Biochemist: The target is the biofilm regulator BssR from Shigella flexneri: MFVDRQRIDLLNRLIDARVDLAAYVQLRKAKGYMSVSESNHLRDNFFKLNRELHDKSLRLNLHLDQEEWSALHHAEEALATAAVCLMSGHHDCPTVITVNADKLENCLMSLTLSIQSLQKHAMLEKA

The starting antibody Fv is: VH: QVQLQESGPGLVKPSETLSLTCTVSGFSYGIDLFHWVRQAPGKGLEWLGVIDTTGITFYNTPFTSRLTISVDTSKNQFSLKLSSVTAADTAVYYCARNDSPAIDHWGQGTLVTVSS VL: EIVLTQSPDFQSVTPKEKVTITCRASQSVKDDLHWYQQKPDQSPKLLIKHASKLLSGIPSRFSGSGSGTDFTLTINSLEAEDAATYYCQQFDDLPFTFGQGTKLEIK

Backbone model:
Amino acid sequence: MFVDRQRIDLLNRLIDARVDLAAYVQLRKAKGYMSVSESNHLRDNFFKLNRELHDKSLRLNLHLDQEEWSALHHAEEALATAAVCLMSGHHDCPTVITVNADKLENCLMSLTLSIQSLQKHAMLEKA
Amino acid sequence: QVQLQESGPGLVKPSETLSLTCTVSGFSYGIDLFHWVRQAPGKGLEWLGVIDTTGITFYNTPFTSRLTISVDTSKNQFSLKLSSVTAADTAVYYCARNDSPAIDHWGQGTLVTVSS
Amino acid sequence: EIVLTQSPDFQSVTPKEKVTITCRASQSVKDDLHWYQQKPDQSPKLLIKHASKLLSGIPSRFSGSGSGTDFTLTINSLEAEDAATYYCQQFDDLPFTFGQGTKLEIK
């Protein structure tokens, strides 16, 4: 009963995180650097979502098939890796950071594939 | 059932731009990913790049300066432009769809020959 | 870039025999390794995803195994229609890459 709402809620949060990461990567590639404040804000949001995914996936494990479980784990890893990357860049001055764009692109692709997989499972269950 | 069809000129002159379009019978619910893959005659498969339905692209390293992939969701189309072509770019070009963490649907392919 | 090396490059096989094709990755791709079949003059066809998950409609004589860097595609009782080129492909890290291919022919 509540599992379907929890899956839809998790999926929507992952989609929002993907939108935010995609926007960050686009600007990072265009400008070559980003503000520390902007990067830390995104990092904090990703750590928060990563922790919520971890806690909810443990409670949802009995209700997930193996492919859904794998998709959630890959999303968890991508968010954690992206969050670390957002604070691990080079500083030309205290207010700017140059993060590893290639690593963020890998995280973005992994998150995208996870969302795609979860969206398909949500549609199959409704059918 | 998803179907993909490549279209474009089969002959391109050296130094010009190779331009192909893939027409998809329909996008699925949510995010879709579409790939371009090529195969030189008698050779293996070479991944060129991918685009998602929101327009985000990733290119294979040797092609980052020459390749542009774009999508038009209103027309159910995505396209490839490869600039400054040489005979080495002669290949069958496939458009393909990533529907679950693998490429599960392929177009029939179109041969593009780069020749004077 | 992750390089996938297949073995063998070519094999001539007798129907009903067991065939084993290997794919070795230059670094761990976890289970993000997929297998494709390409018959002459046809597009590739996905056989196995995530190293071992057989797609619906693919004959059960096909199986896949492995994780990390070493993967195997097995055809337990070869049929004439299985004459094709087989490719592995990794989806773990950009850029995505294919193995060089393994061509199977019928004796």
């Amino acid at each position: 009963m509540f599992v379907d709402r929890q899956r839809i809620d998790l999926l929507n949060r992952l989609i929002d995180a993907r939108v935010d990461l995609a926007a960050y990567v686009q600007l990072r590639k265009a400008k070559g650097y980003m503000s520390v404040s902007e990067s830390n804000h995104l990092r904090d949001n990703f750590f928060k979502l990563n922790r919520e995914l971890h806690d909810k996936s443990l409670r949802l494990n009995l209700h997930l098939d193996q492919e859904e479980w794998s998709a959630l784990h890959h999303a968890e890893e991508a968010l954690a890796t992206a969050a670390v990357c957002l604070m691990s860049g080079h500083h030309d001055c205290p207010t700017v950071i140059t993060v590893n764009a290639d690593k963020l692109e890998n995280c973005l692709m992994s998150l995208t594939l996870s969302i795609q997989s979860l969206q398909k499972h949500a549609m199959l269950e409704k059918a | 059932q998803v179907q993909l069809q490549e279209s474009g000129p089969g002959l391109v002159k050296p130094s010009e731009t190779l331009s192909l379009t893939c027409t998809v019978s329909g996008f699925s619910y949510g995010i879709d990913l579409f790939h371009w893959v090529r195969q030189a005659p008698g050779k293996g498969l070479e991944w060129l790049g991918v685009i998602d339905t929101t327009g985000i692209t990733f290119y294979n390293t040797p092609f980052t300066s020459r390749l542009t992939i774009s999508v038009d969701t209103s027309k159910n189309q995505f396209s490839l432009k490869l600039s400054s072509v040489t005979a080495a770019d002669t290949a069958v070009y496939y458009c393909a769809r990533n529907d679950s963490p693998a490429i599960d649907h392929w177009g029939q392919g179109t041969l593009v020959t780069v020749s004077s | 870039e992750i390089v996938l090396t297949q073995s063998p490059d070519f094999q001539s096989v007798t129907p009903k025999e067991k065939v084993t094709i290997t794919c070795r990755a230059s670094q761990s791709v976890k289970d993000d390794l997929h297998w494709y079949q390409q018959k002459p003059d046809q597009s590739p066809k996905l056989l196995i995803k995530h190293a071992s998950k057989l797609l619906s409609g693919i004959p059960s004589r096909f199986s896949g195994s492995g994780s990390g860097t070493d993967f195997t595609l097995t055809i337990n009782s070869l049929e004439a229609e299985d004459a094709a080129t087989y490719y592995c492909q990794q989806f773990d890290d950009l850029p995505f890459t294919f193995g060089q291919g393994t061509k199977l022919e019928i004796k």

All structures and changes in binding discussed here are computed predictions, with no measurement to confirm them.

Numbering sequentially along each chain, the first variant makes heavy I31L, S100D and P101F. Ile31 contacts target Arg18 and Gln119, Ser100 only grazes the target, and Pro101 has no steady contact. What happens?

Structural biologist: Predicted affinity rises sharply, making this the incumbent, the design that further changes build on. In CDR-H3, Phe101 lies against target Ala71, His74, Leu113, Ser114 and Ser117, while Asp100 hydrogen-bonds to Ser117. Leu31 adds target Thr112. Covering a helical surface with an aromatic ring plausibly helps, though no change is isolated.

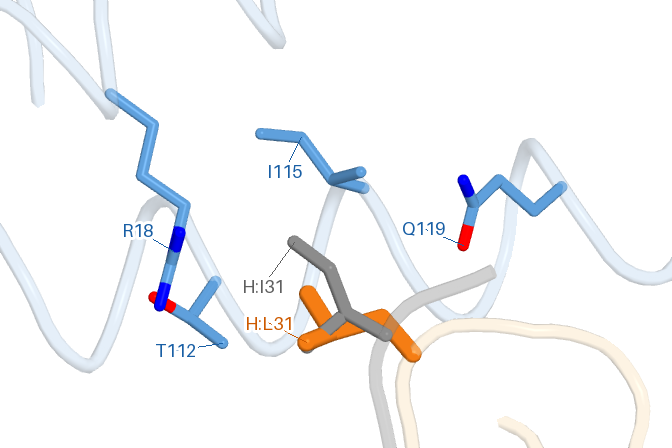
Heavy I31L, with the old side chain gray, the new one orange, and target Arg18, Thr112, Ile115 and Gln119 blue. In every panel, a dashed line is a polar contact in that particular model; the discussion ignores those that don't recur across predictions.

Biochemist: What about heavy D99W with light K30N? Asp99 forms a salt bridge with target Lys120, and Lys30 pairs with target Glu77 while touching His73.

Structural biologist: That variant ranks lower. Trp99 rests against target Lys120 and His121, while Asn30 loses steady contact. The added packing probably fails to repay the lost charge pairing.

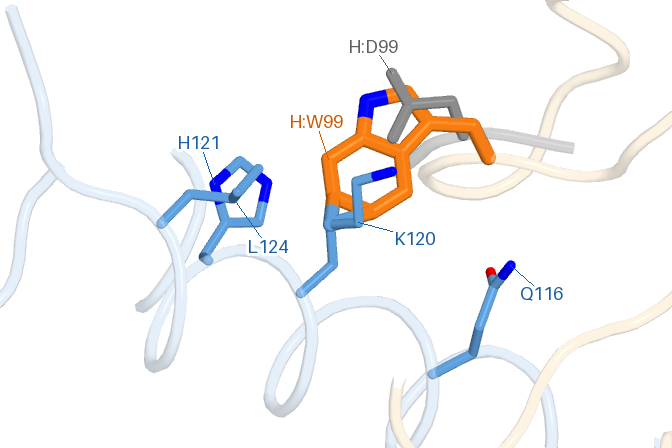
Heavy D99W beside target Gln116, Lys120 and His121.

Biochemist: Next come heavy F101M and light D31K. Phe101 spans the patch around target His74 and Leu113, and light Asp31 just brushes target Gln66.

Structural biologist: Predicted affinity falls. Met101 keeps target Ala71, His74 and Leu113 but loses Ser114 and Ser117, while Lys31 leans on target Gln66. A flexible chain may cover this patch less well than a flat ring.

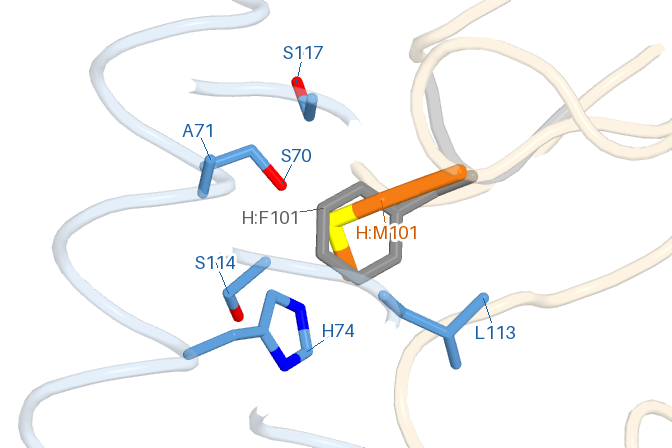
Heavy F101M among target Ala71, His74, Leu113, Ser114 and Ser117.

Biochemist: Suppose heavy L31I and D100S restore the starting residues, alongside heavy F101L. Leu31 contacts target Arg18, Thr112 and Gln119, Asp100 meets Glu67 and Ser117, and Phe101 covers its patch.

Structural biologist: This ranks lower than the incumbent. Ile31 keeps the same partners, and Ser100 instead makes a backbone hydrogen bond to target Gln116. Leu101 reaches only target Leu113, so reduced coverage is a likely cause.

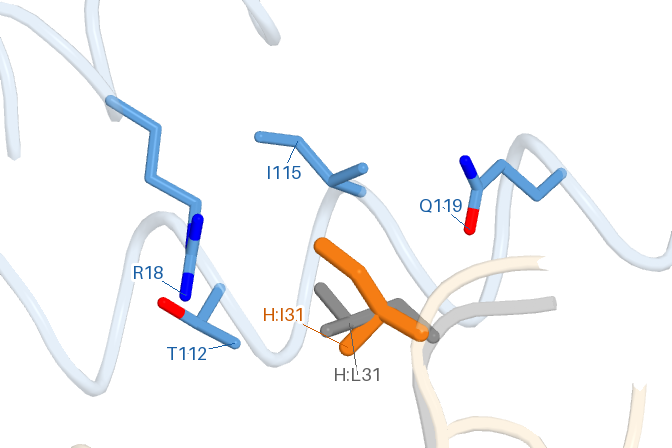
Heavy L31I near target Arg18, Thr112 and Gln119.

Biochemist: How do heavy T54D and F101S fare with light F91Y? Thr54 hydrogen-bonds to target Arg18, Phe101 bridges target His74 and Leu113, and Phe91 skims target Ser70 and His74.

Structural biologist: Predicted affinity falls. Asp54 gains a salt bridge with target Arg18, but Ser101 and Tyr91 hardly reach the target. Losing the ring at heavy 101 seems to outweigh the new charge pair.

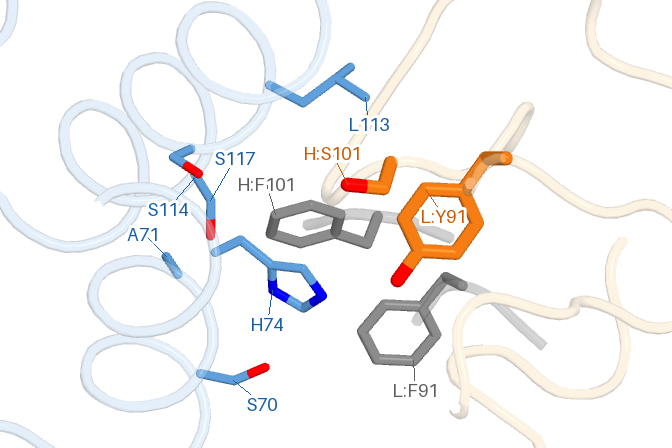
Heavy F101S and light F91Y with target Ser70, His74 and Leu113.

Biochemist: Now take heavy V50W, N98W and D99Y. Val50 touches target Met109, Asn98 hydrogen-bonds to target Gln116, and Asp99 pairs with target Lys120.

Structural biologist: The variant ranks far lower. The antibody cannot be placed reliably on the target, so there are no new contacts to describe. These bulky aromatics may crowd the interface while removing useful polar groups.

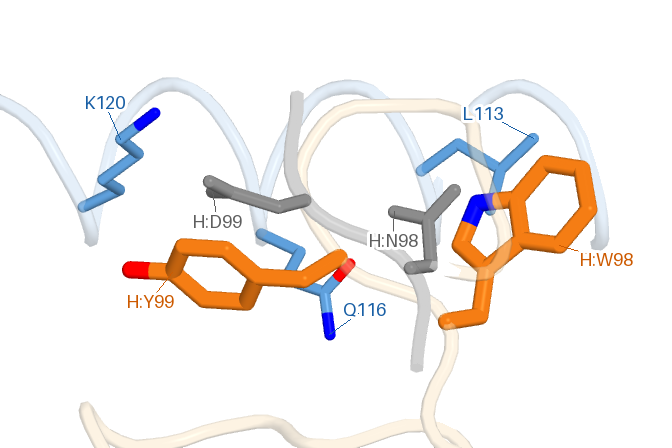
Heavy D99Y and N98W with target Leu113, Gln116 and Lys120.

Biochemist: And heavy L31I with light K30S and D92N? Leu31 contacts target Arg18, Thr112 and Gln119. Lys30 pairs with target Glu77, which also lies near the similarly charged light Asp92.

Structural biologist: Predicted affinity is about unchanged, and the incumbent stays. Ile31 keeps its packing but loses the backbone hydrogen bond to target Gln119. Ser30 has no steady partner, and Asn92 grazes target His74. Removing both an attraction and a repulsion at Glu77 may roughly cancel out.

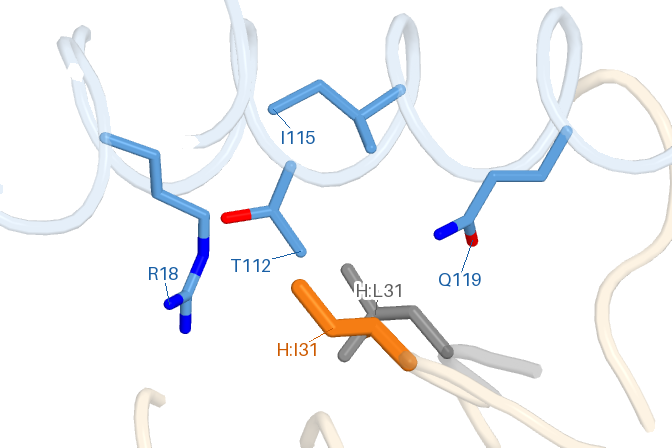
Heavy L31I alongside target Arg18, Thr112, Ile115 and Gln119.

Biochemist: Another variant has heavy Y29K, I56L and D100P. Tyr29 rests on target Met123, Ile56 on target Leu108 and Met109, and Asp100 hydrogen-bonds to target Ser117 near Glu67.

Structural biologist: It ranks about level and is not kept. Lys29 scarcely reaches Met123, Leu56 retains only Leu108, and Pro100 sits against target Gln116 and Ser117. Relief from repulsion with Glu67 could offset the lost contacts.

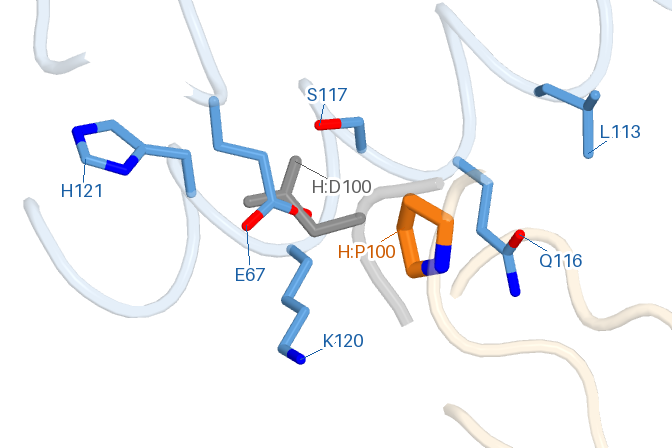
Heavy D100P beside target Glu67, Gln116 and Ser117.

Biochemist: What of heavy L33F with light D92A? Leu33 sits among target Met109, Thr112, Leu113 and Gln116, and Asp92 lies near target Glu77.

Structural biologist: Predicted affinity falls steeply. Phe33 loses Gln116 while keeping its other partners, and Ala92 has no steady contact. Heavy Val50, Asp52 and Ile56 also lose packing. The ring may be too large here, but similar losses occur in level variants, so the contacts do not explain the size of the drop.

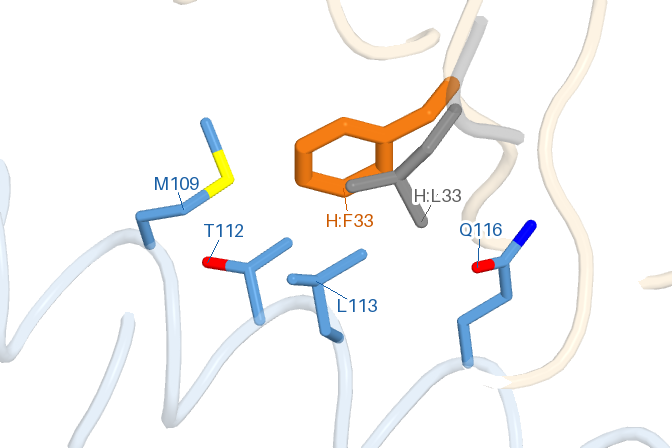
Heavy L33F among target Met109, Thr112, Leu113 and Gln116.

Biochemist: Consider heavy Y29D, D100G and D104A. Tyr29 touches target Met123, Asp100 meets target Glu67 and Ser117, and Asp104 has no steady target partner.

Structural biologist: The ranking hardly moves, so the incumbent remains. Asp29 and Ala104 make no stable contact, and Gly100 only skims the surface. This suggests that neither Tyr29 nor Asp100 is essential.

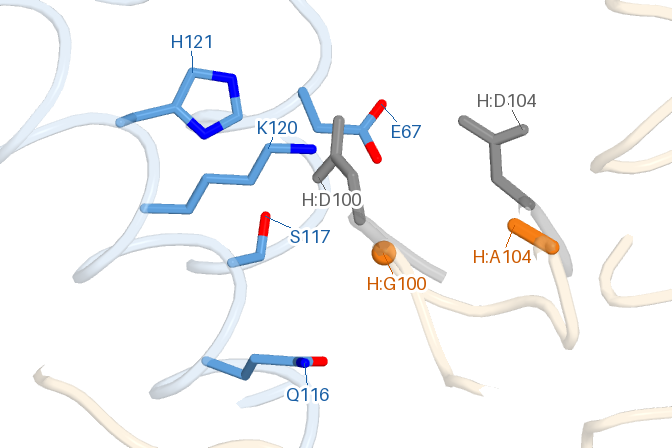
Heavy D100G and D104A with target Glu67, Ser117 and Lys120.

Biochemist: How about heavy G30L and F101L with light H50K? Gly30 grazes target Gln119, Phe101 covers the patch around target Leu113, and His50 contacts target Gln66 and Glu67.

Structural biologist: This one ranks lower. Leu30 settles against Gln119, Lys50 switches to a hydrogen bond with target His74, and Leu101 holds only target Leu113 and Ser117. Leucine again looks like an incomplete substitute for the ring, though losing His50 may contribute.

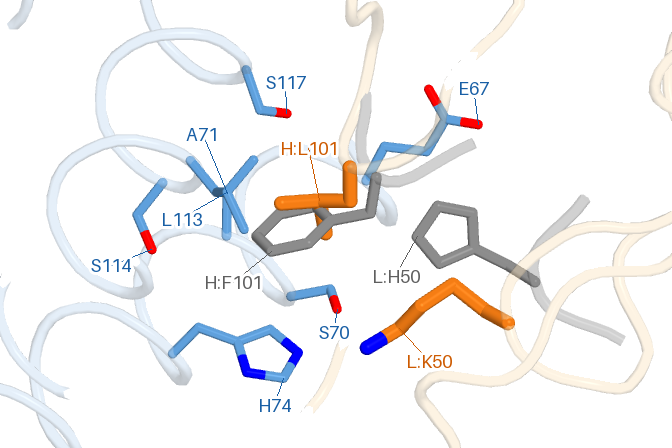
Heavy F101L and light H50K near target Glu67, His74, Leu113 and Ser117.

Biochemist: Then there is heavy N98T with light L94N. Asn98 hydrogen-bonds to target Gln116, and Leu94 lies against target Met109.

Structural biologist: Predicted affinity falls. Thr98 touches target Leu113 and makes a backbone hydrogen bond to Gln116, while Asn94 still meets Met109. A polar amide probably suits methionine less well than leucine does, and losing the Asn98 side chain may also cost something.

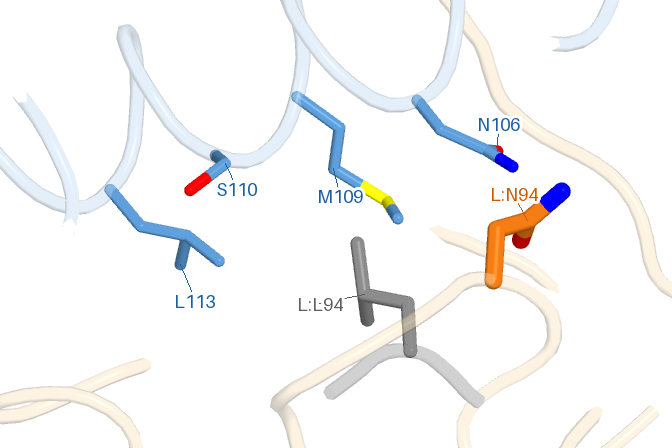
Light L94N beside target Asn106, Met109 and Leu113.

Biochemist: What follows from heavy V50M and D100N with light K53H? Val50 touches target Met109. Asp100 bonds to target Ser117 beside Glu67, which forms a salt bridge with light Lys53.

Structural biologist: The variant ranks slightly higher and becomes the incumbent. Asn100 hydrogen-bonds to both Glu67 and Ser117, Met50 keeps Met109, and His53 bonds to target Gln66 instead. Turning a repulsion into a hydrogen bond may help, although the other changes could share the credit.

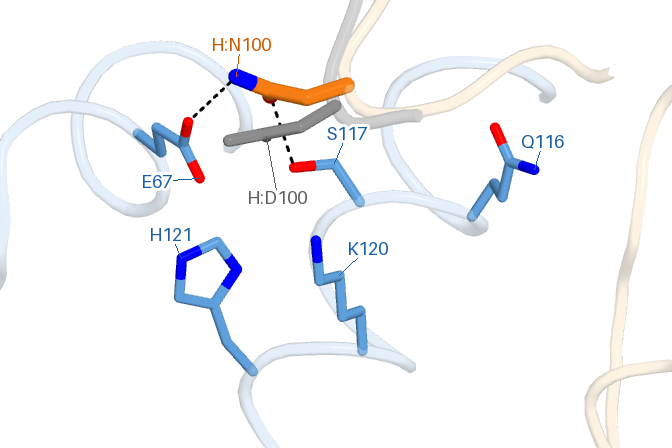
Heavy D100N near target Glu67, Gln116 and Ser117.

Biochemist: On that background, what do light D32L and D92R do? Asp32 touches and hydrogen-bonds to target His74, and Asp92 now has a backbone hydrogen bond to target Asn106.

Structural biologist: Predicted affinity rises slightly, and both changes carry forward. Leu32 rests on His74, and Arg92 forms a salt bridge with target Glu77. A positive charge plausibly suits that acidic neighbor, but its effect cannot be separated from that of Leu32.

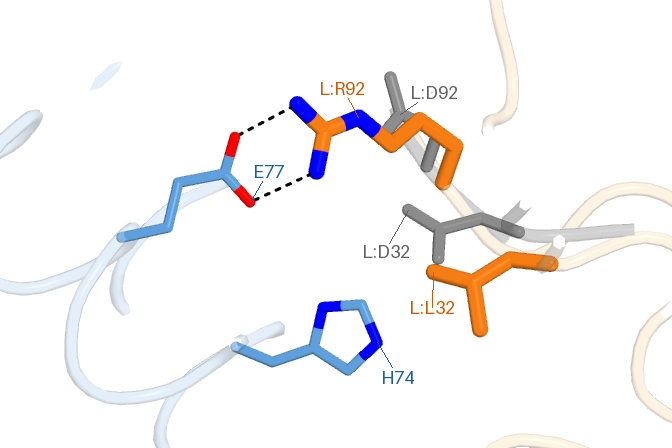
Light D92R and D32L with target His74 and Glu77.

Biochemist: Next are heavy L33I and N100D with light K30G. Leu33 contacts target Thr112, Leu113 and Gln116, Asn100 bonds to target Glu67 and Ser117, and Lys30 pairs with target Glu77.

Structural biologist: It ranks about the same, leaving the incumbent in place. Ile33 keeps those partners, Asp100 holds Ser117 but again opposes the charge of Glu67, and Gly30 loses contact. Light Arg92 may make Lys30 dispensable, and the charge at heavy 100 seems to matter little.

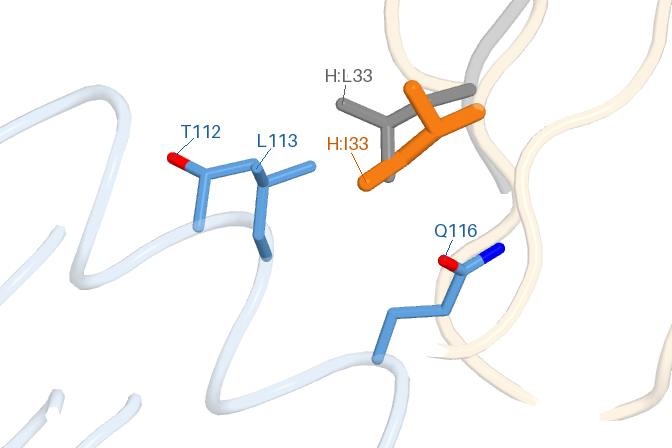
Heavy L33I against target Thr112, Leu113 and Gln116.

Biochemist: And heavy F58Y and F101S with light K30N? Phe58 lies on target Glu105, Leu108 and Met109, Phe101 on target His74, Leu113 and Ser114, and Lys30 pairs with target Glu77.

Structural biologist: Predicted affinity falls. Tyr58 keeps its packing and adds a hydrogen bond to target Thr112, but Ser101 merely brushes Leu113 and Asn30 has no steady partner. The missing ring at heavy 101 is again the likeliest cause.

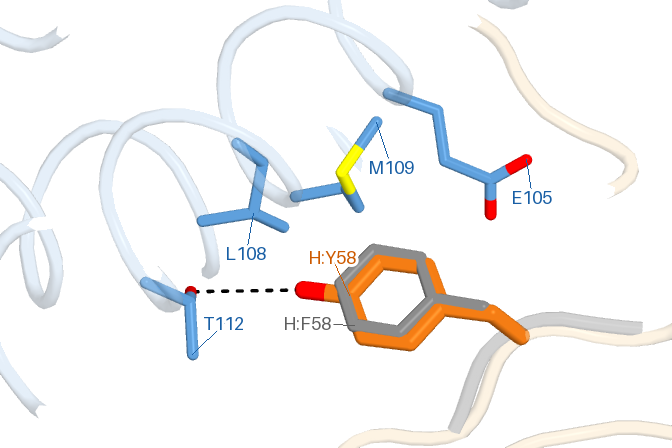
Heavy F58Y with target Glu105, Leu108, Met109 and Thr112.

Biochemist: Which design ranks highest overall?

Structural biologist: The incumbent carrying heavy I31L, V50M, S100N and P101F, with light D32L, K53H and D92R. It ranks far higher than the start, and its interface is confidently predicted. Its sequence is: VH: QVQLQESGPGLVKPSETLSLTCTVSGFSYGLDLFHWVRQAPGKGLEWLGMIDTTGITFYNTPFTSRLTISVDTSKNQFSLKLSSVTAADTAVYYCARNDNFAIDHWGQGTLVTVSS VL: EIVLTQSPDFQSVTPKEKVTITCRASQSVKDLLHWYQQKPDQSPKLLIKHASHLLSGIPSRFSGSGSGTDFTLTINSLEAEDAATYYCQQFRDLPFTFGQGTKLEIK

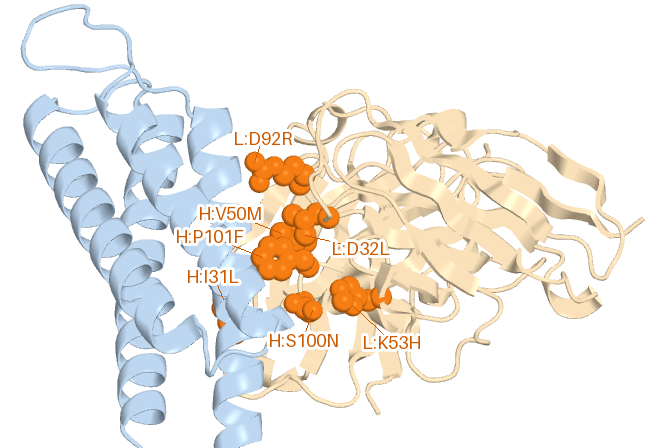
The final complex, with the target pale blue, the binder pale orange, and side chains that differ from the start as orange spheres.

Biochemist: So what does this target want from a binder?

Structural biologist: The predictions most consistently favor phenylalanine at heavy 101, covering target His74, Leu113 and Ser114. They also favor leucine or isoleucine at heavy 33 against target Thr112 and Leu113, and a hydrophobic light 94 against target Met109. Around that core, heavy Asn98 offers an amide to target Gln116, and heavy Asp99 an acid to target Lys120. Heavy Asp52 pairs with target Arg18 and heavy Phe58 covers target Leu108 and Met109, though their importance is not established.

Smaller predicted gains accompany a neutral amide at heavy 100 near target Glu67 and arginine at light 92 near target Glu77. Heavy 29 and 100 appear tolerant of varied side chains.

The predictions argue against serine, leucine or methionine at heavy 101, aromatics at heavy 33, 98 or 99, and asparagine at light 94. Because every variant combines changes, each preference remains an inference.